Researcher: The target is a Gnat family protein from Moniliophthora roreri.

Target sequence: MYTPDPSYQLFSILSPASDAHIQRYKSLRLLVLRINPGSFVSQYNRERLLTDEQWRERLDIPHKVTIAAAKVDANGEWAGMLSLLSPESSNLSEYTSAEMLGSRSFVVVSVCIHPGHWGRGVGRLLIEGAISWVREWDGGGGGGGNGGGDGQRKLVLKVLKASVGALVFYTKLGFRAVEAINDENCVLMYLNV

Starting minibinder: MITKKEKKLIKRLRIFKEQNKQQIEQFIEMIENGSDEEDLRIFIEFFIEFVEWFFKILKKILK

Folding the sequences together gives this model.
């Protein structure tokens, strides 16, 4: 696992997303889908046809934050990105198990690393950024003291069984597999934060 | 003439072949880049689980 290159910085993509940020998100997502044809052909063919407004809708979902990694700023090339769904998201059940829904769970979705930036610790930087975001989460980011801090916060994600390298990566970061999941193609993994 | 079940089996096998190629290439790259033995061992364990899962899928298709 690579130590993050200190030239990369993290940026939270604010809602409403700028047209530039929508194009960066779209381009990186489509690039990553295209270079993995055996696993994502159907997704690539569907998503390449989405309108810019449909891409905006993906970024502007309530209770979702997108974190981008870049060398200069978020208007330039993104080396990678991920999105987080907070516990308030109405979409959590689509991405996790009933066991994880019973806790303070944050779901990582859409982890994308630009192939020109592989081997530079971008993935680790992004996950460390997600962990920091989860630790600092205060009941929806309003600055109020309503975080419901009576339980263990968990960072949760799904990994395709075919994505063995990703499974190794998350295991090395301390993620553990959940025994029971509803998706036969994926492993559900979690990290206590 | 091939059946609907056989077409589904062939489709899954073609995907599996490509997935295995990609994973073998990744494993070789891990070795070439000096990954430690623990990382290589973890990769092998997950790859075995992936292969076992694939055979379960094939058995469902033939059932």
């Amino acid at each position: 696992m690579y130590t993050p290159d200190p030239s990369y910085q993290l940026f939270s993509i604010l809602s409403p997303a700028s047209d530039a940020h929508i194009q960066r998100y779209k381009s990186l997502r489509l690039l990553v889908l295209r270079i993995n044809p055996g696993s994502f052909v159907s997704q690539y063919n569907r998503e390449r046809l989405l309108t810019d407004e449909q891409w905006r809708e993906r970024l502007d979902i309530p209770h979702k934050v997108t974190i981008a990694a870049a060398k200069v700023d978020a208007n330039g090339e993104w080396a990678g990105m991920l999105s987080l769904l907070s516990p308030e998201s109405s979409n959590l059940s689509e991405y996790t198990s009933a066991e994880m829904l019973g806790s303070r769970s944050f779901v990582v979705v859409s982890v994308c690393i630009h192939p020109g930036h592989w081997g530079r610790g971008v993935g680790r930087l992004l996950i460390e950024g997600a962990i920091s975001w989860v630790r600092e989460w205060d009941g929806g980011g309003g600055g109020g003291g309503n975080g419901g801090g009576d339980g263990q916060r968990k960072l949760v994600l799904k990994v395709l069984k075919a994505s063995v390298g990703a499974l190794v990566f998350y295991t090395k970061l301390g993620f553990r597999a959940v025994e029971a999941i509803n998706d036969e193609n994926c492993v559900l993994m979690y990290l206590n934060v | 003439m091939i059946t609907k079940k056989e077409k589904k089996l062939i489709k899954r096998l073609r995907i599996f072949k490509e997935q295995n190629k990609q994973q073998i290439e990744q494993f070789i790259e891990m070795i070439e880049n000096g990954s430690d033995e623990e990382d290589l061992r973890i990769f092998i364990e997950f790859f075995i689980e992936f292969v076992e899962w694939f055979f379960k899928i094939l058995k469902k298709i033939l059932k």

Modeller: All structures and binding effects here are computed estimates, untested by experiment.

Researcher: The first step is K60E in the binder's second helix. Claim: this variant and the starting design bind about equally. True or false?

Modeller: True, as predicted. Neither lysine nor glutamate holds a steady target contact, which may explain why reversing the charge matters little. The start remains the incumbent, our best design so far.

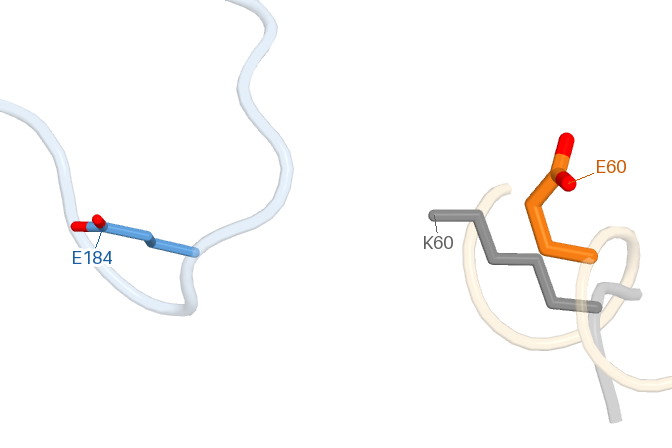
K60E beside target E184, with the old side chain gray, the new one orange and target residues blue. The close-ups each come from a single predicted structure, whose polar contacts are dashed; the description keeps to bonds found in a majority of the models.

Researcher: True or false: the loop mutation D36R makes binding less tight than the incumbent's.

Modeller: False; predicted binding is roughly equal. Aspartate only grazes target K172, and arginine finds no lasting partner. Binder Q23 loses a hydrogen bond to target V164's backbone. The incumbent stays.

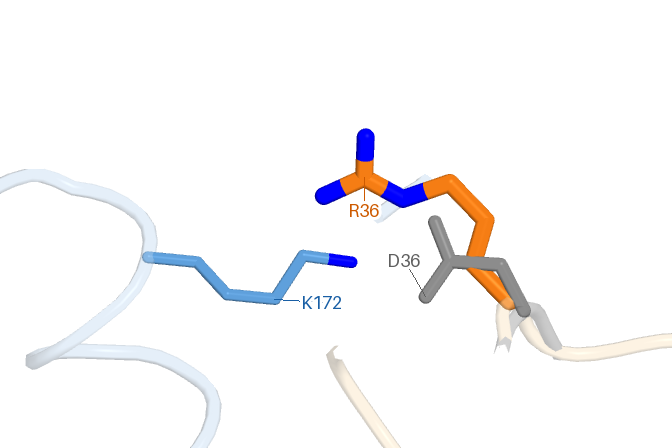
D36R beside target K172.

Researcher: Would E29Q with F50Y bind less well?

Modeller: No, about as well in the model, so neither is kept. Binder position 29, in the first helix, makes no steady contact either way. Both rings at 50 rest against target K161 and A162.

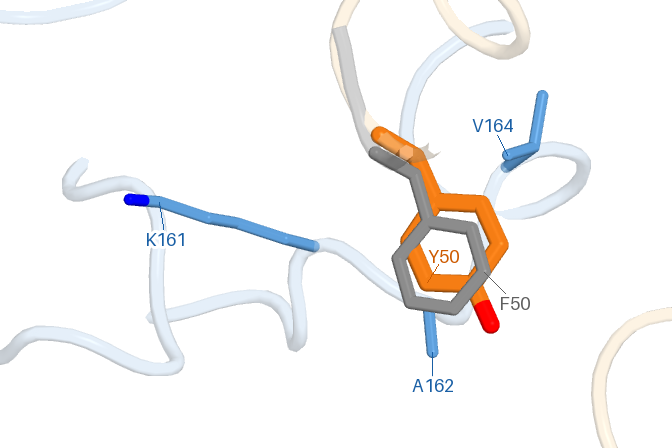
F50Y with target K161, A162 and V164.

Researcher: Claim: the F46Y variant and the incumbent bind about equally.

Modeller: False; it is predicted to bind better and becomes the incumbent. Tyrosine keeps phenylalanine's contact with L167 on the target helix, adds V168 and hydrogen-bonds to T171. Its hydroxyl-bearing ring seems suited to this hydrophobic patch with a polar edge, although binder Q23 loses its bond to target V164's backbone.

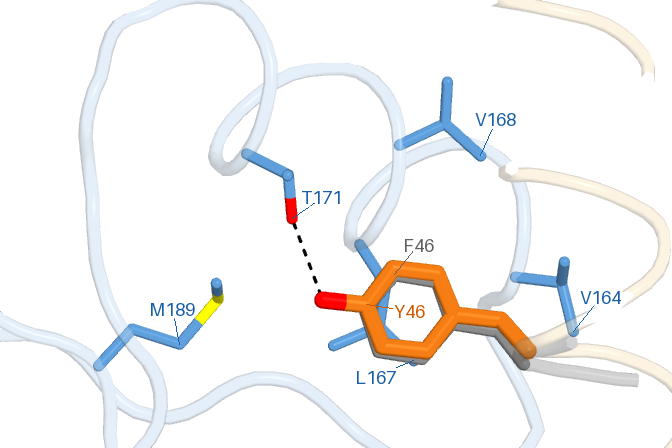
F46Y with target L167, V168 and T171.

Researcher: True or false: the W53S variant binds less tightly.

Modeller: False; modelled binding is tighter, and serine is kept. Tryptophan lies against target K161, E184 and N185 and hydrogen-bonds to E184's backbone, whereas serine merely brushes K161 and E184. The contacts don't explain the gain.

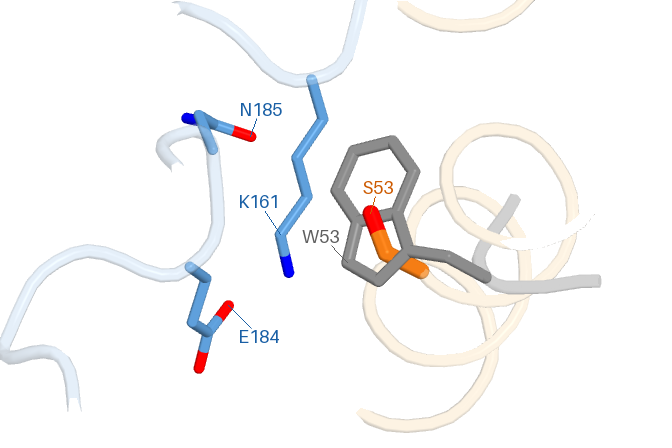
W53S with target K161, E184 and N185.

Researcher: Would F43P with S53D bind less well?

Modeller: Yes, far less well by prediction, with no reliable placement, so both are dropped. Proline removes a ring covering target V164 and V168 and may disrupt the binder's second helix. Aspartate might repel target E184. Either could be responsible.

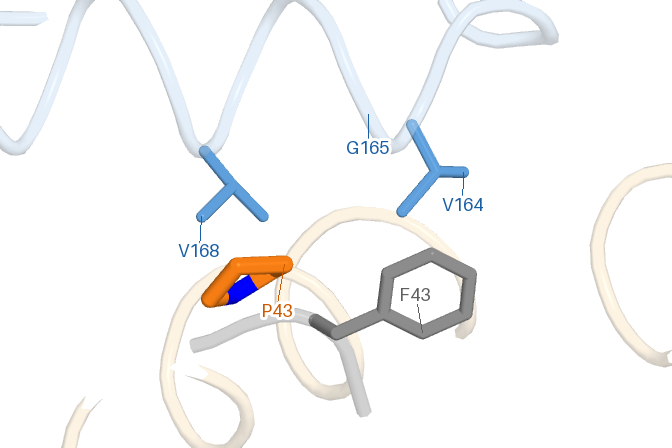
F43P overlaid on the earlier design's pose, with target V164, G165 and V168.

Researcher: Claim: D39E with E49M leaves binding about the same.

Modeller: False; predicted binding improves, and both carry forward. Methionine reaches target K161 and V187, where glutamate had no steady contact. Binder E39 still touches target K172 but trades the salt bridge for a hydrogen bond to target M1's backbone. Binder D36 and E38 now pair with that lysine, and Y46 settles against target T171. The credit can't be divided.

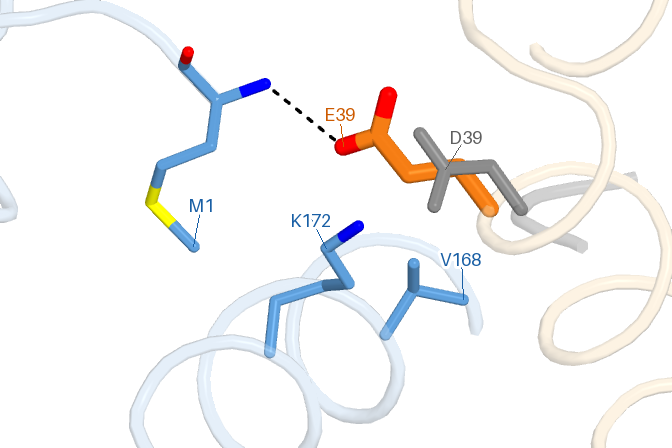
D39E with target M1, V168 and K172.

Researcher: True or false: Q26E, I42L and F50Y together weaken binding.

Modeller: False; computed binding is tighter, giving a new incumbent. Leucine adds target K172 to isoleucine's V168 and T171 contacts, tyrosine adds target V164, and binder position 26 still skims target G165. Binder N33 gains a hydrogen bond to target Y2, and binder F43 meets G165. F50Y brought no gain alongside E29Q, so its share is uncertain.

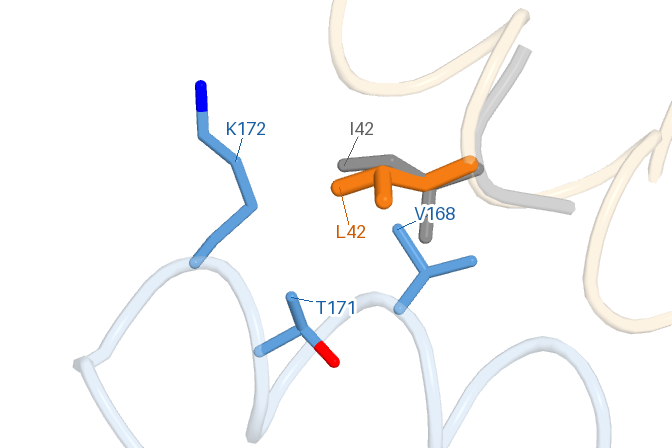
I42L with target V168, T171 and K172.

Researcher: Would a variant with E26R, E38Q and Y50I bind less well?

Modeller: Yes, far less well in the model, so the incumbent stands. Isoleucine keeps target K161 but loses A162 and V164, glutamine forfeits the K172 salt bridge, and arginine has no steady partner. Binder F47 and M49 also lose packing. New salt bridges, from binder R12 and E39 to target E184 and K172, apparently cannot compensate.

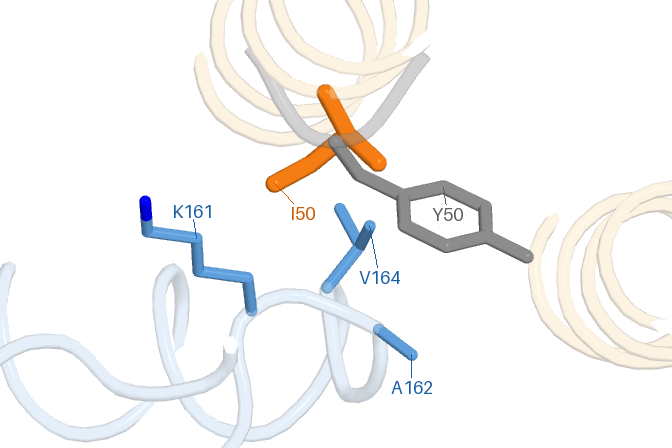
Y50I with target K161, A162 and V164.

Researcher: Claim: a variant with Q22R, N33D and K60R binds about as well as the incumbent.

Modeller: True, by prediction, so none is kept. Binder R22 newly touches target P37, D33 preserves the hydrogen bond to target Y2, and R60 turns a glancing contact with target E184 into a salt bridge. Extra contacts need not bring an advantage.

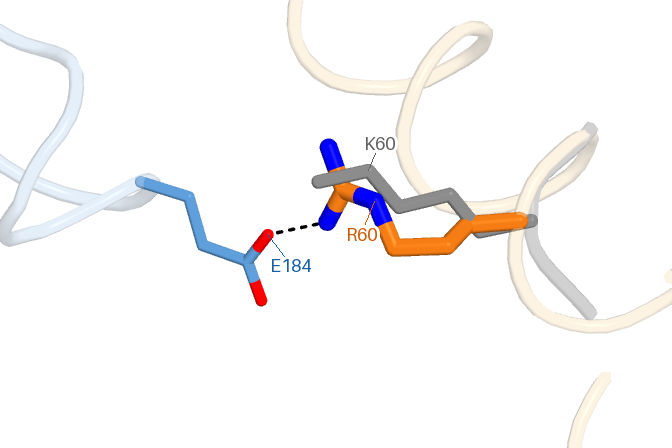
K60R beside target E184.

Researcher: True or false: Q23G, Y46S and I57N together loosen binding.

Modeller: True; predicted binding is far weaker, with no dependable pose, and the incumbent stays. Glycine removes the side chain bonded to target A162's backbone, serine removes the ring on target L167 and V168, and asparagine replaces an isoleucine lying against target E184. Any of these could matter.

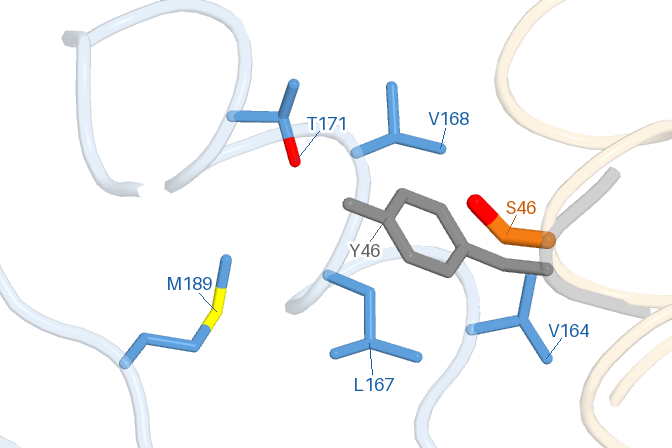
Y46S with target L167, V168 and T171.

Researcher: Would Q23H with F47L bind less well?

Modeller: No, it is expected to bind better, and both mutations are kept. Histidine retains the hydrogen bond to target A162's backbone and the V164 contact, while adding packing against A162. Leucine covers target V164 as phenylalanine did. Binder S53 loses a hydrogen bond to target K161. A snugger fit is plausible, but neither mutation is isolated.

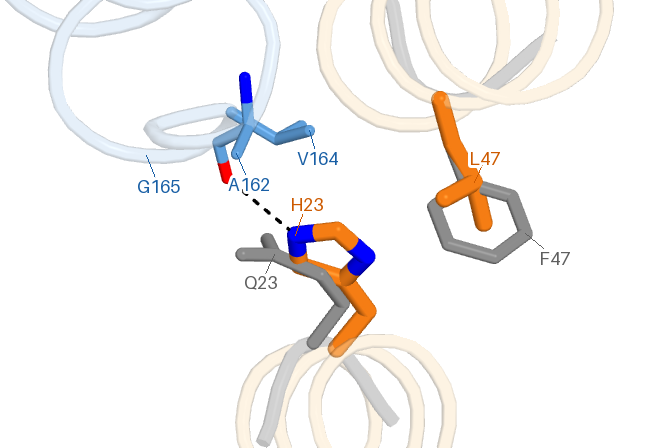
Q23H and F47L with target A162, V164 and G165.

Researcher: Claim: the L42Y variant and the incumbent bind about equally.

Modeller: False; modelled binding is far worse, and the binder's placement is uncertain. Leucine fits against target V168, T171 and K172, where tyrosine is probably too bulky. Leucine stays.

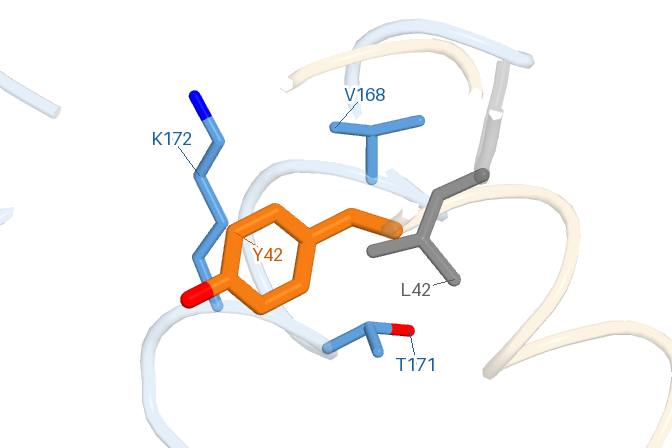
L42Y with target V168, T171 and K172.

Researcher: True or false: combining Y46L, M49Q and Y50L weakens binding.

Modeller: True, by a large predicted margin, so all are discarded. Binder L46 keeps target L167 and V168 but cannot hydrogen-bond to T171. Glutamine loses target K161 and V187, and binder L50 leaves K161 and A162 for L167. The binder shifts, bringing its first helix against target E184 and losing its H23 bond and D36 salt bridge.

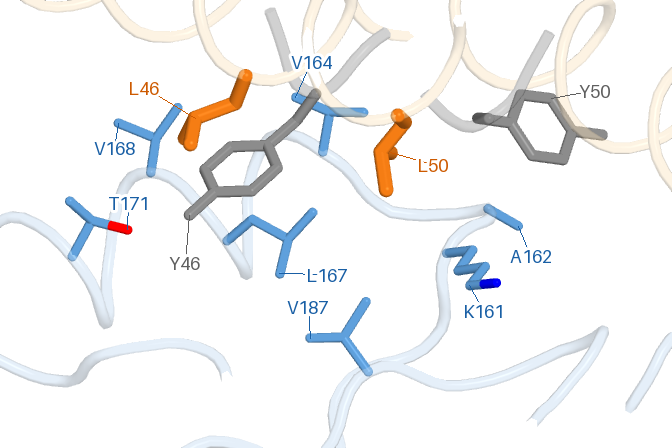
Y46L and Y50L with target K161, A162, L167, V168 and T171.

Researcher: Would a variant with Y46V, L47F and Y50W bind less well?

Modeller: Yes, far less well as computed, with no trustworthy pose. The incumbent holds. Valine lacks the hydroxyl that bonds to target T171, and tryptophan may crowd target K161 and A162. Phenylalanine at binder position 47 served in earlier designs, making it a less likely cause.

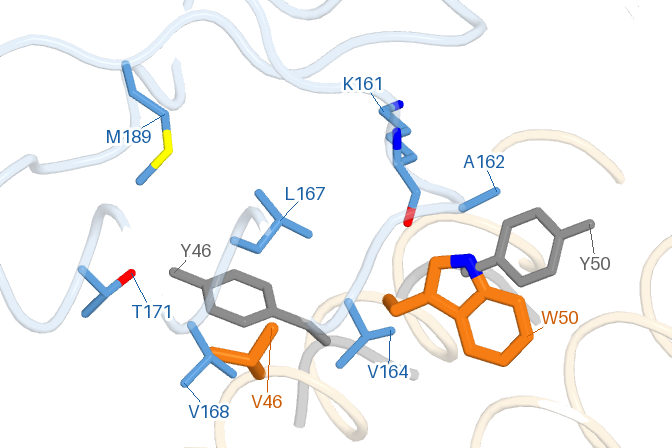
Y46V and Y50W with target K161, A162, L167, V168 and T171.

Researcher: Claim: L47M leaves binding about the same.

Modeller: True, in the prediction. Both side chains touch target V164, which binder Y46 now also reaches. The position seems to tolerate different hydrophobic shapes, and leucine is retained.

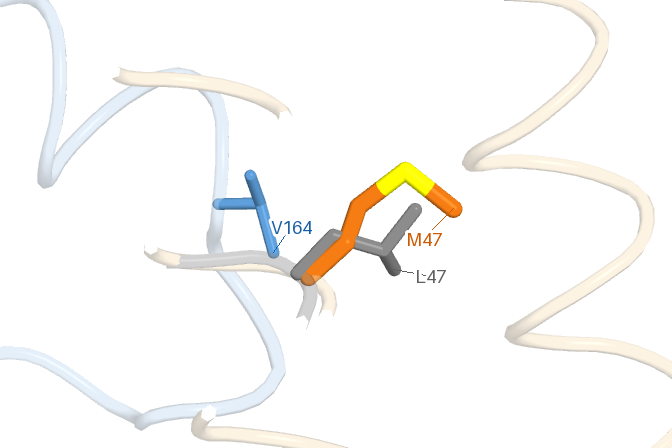
L47M beside target V164.

Researcher: True or false: the Y50V variant binds less tightly.

Modeller: True; predicted binding is far weaker, so tyrosine stays. Its packing against target K161 and A162 is lost, and the binder sits differently, with valine just grazing target A177, E179 and V187. This step isolates position 50 and suggests that a short, branched side chain cannot replace the ring.

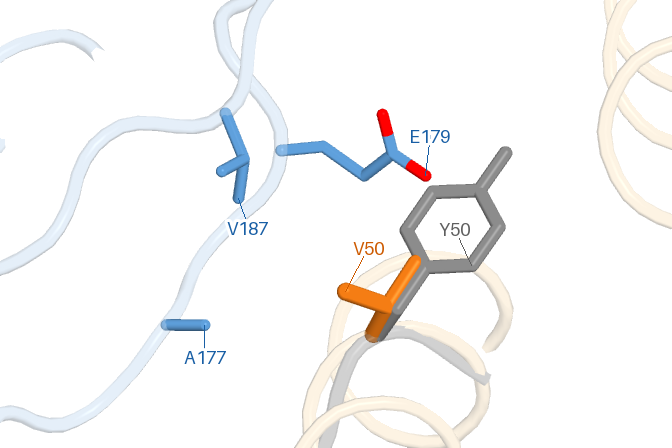
Y50V with target A177, E179 and V187, the old binder overlaid on the new pose.

Researcher: Would E26S with F43T bind less well?

Modeller: Yes, less well in the model, and neither is kept. Phenylalanine covers target V164, G165 and V168, while threonine scarcely reaches the valines. Serine loses only a faint G165 contact, so the missing ring is the likelier cause. Binder E39 also exchanges packing on target V168 for a K172 salt bridge.

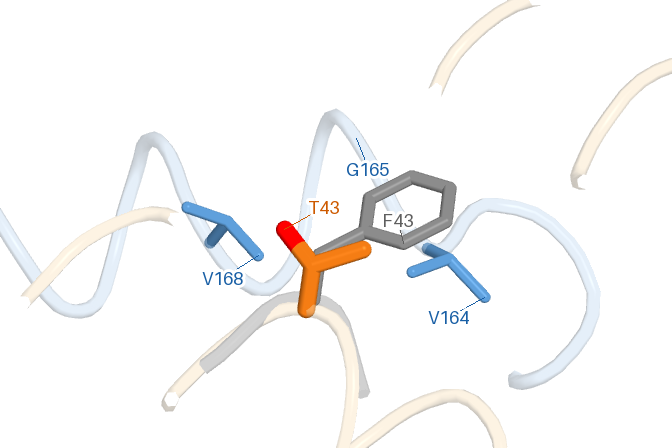
F43T with target V164, G165 and V168.

Researcher: Which design comes out best?

Modeller: The one carrying Q23H, Q26E, D39E, I42L, F46Y, F47L, E49M, F50Y and W53S. It is predicted to bind far better than the start, with a confidently modelled interface.

Final sequence: MITKKEKKLIKRLRIFKEQNKQHIEEFIEMIENGSDEEELRLFIEYLIMYVESFFKILKKILK

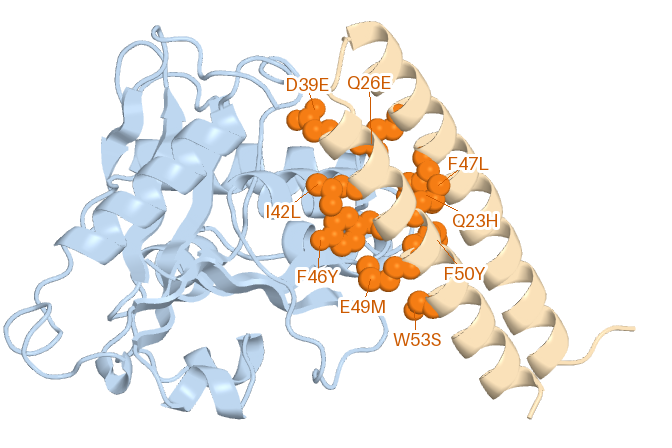
The final complex, with the target pale blue, the binder pale orange and side chains that differ from the start as orange spheres.

Researcher: What does this target want from a binder?

Modeller: The predictions favor a hydrophobic helical face against the target helix from V164 to K172. On the binder, that means an aliphatic residue such as leucine at 42, phenylalanine at 43, tyrosine at 46 bonding to target T171, and leucine or methionine at 47. Beside the target's K161 and A162 loop, they favor phenylalanine or tyrosine at 50, with methionine at 49 and histidine at 23 supported only in combinations.

Around this core, the favored design places acidic residues at 36, 38 and 39 near target K172. Its small S53, along with I57 and K60, meets target E184, though charge at 60 seems to matter little. The predictions argue against tyrosine at 42, valine at 50 and tryptophan at 53. Less directly, since other mutations came along, they also argue against giving up the rings at 43 and 46.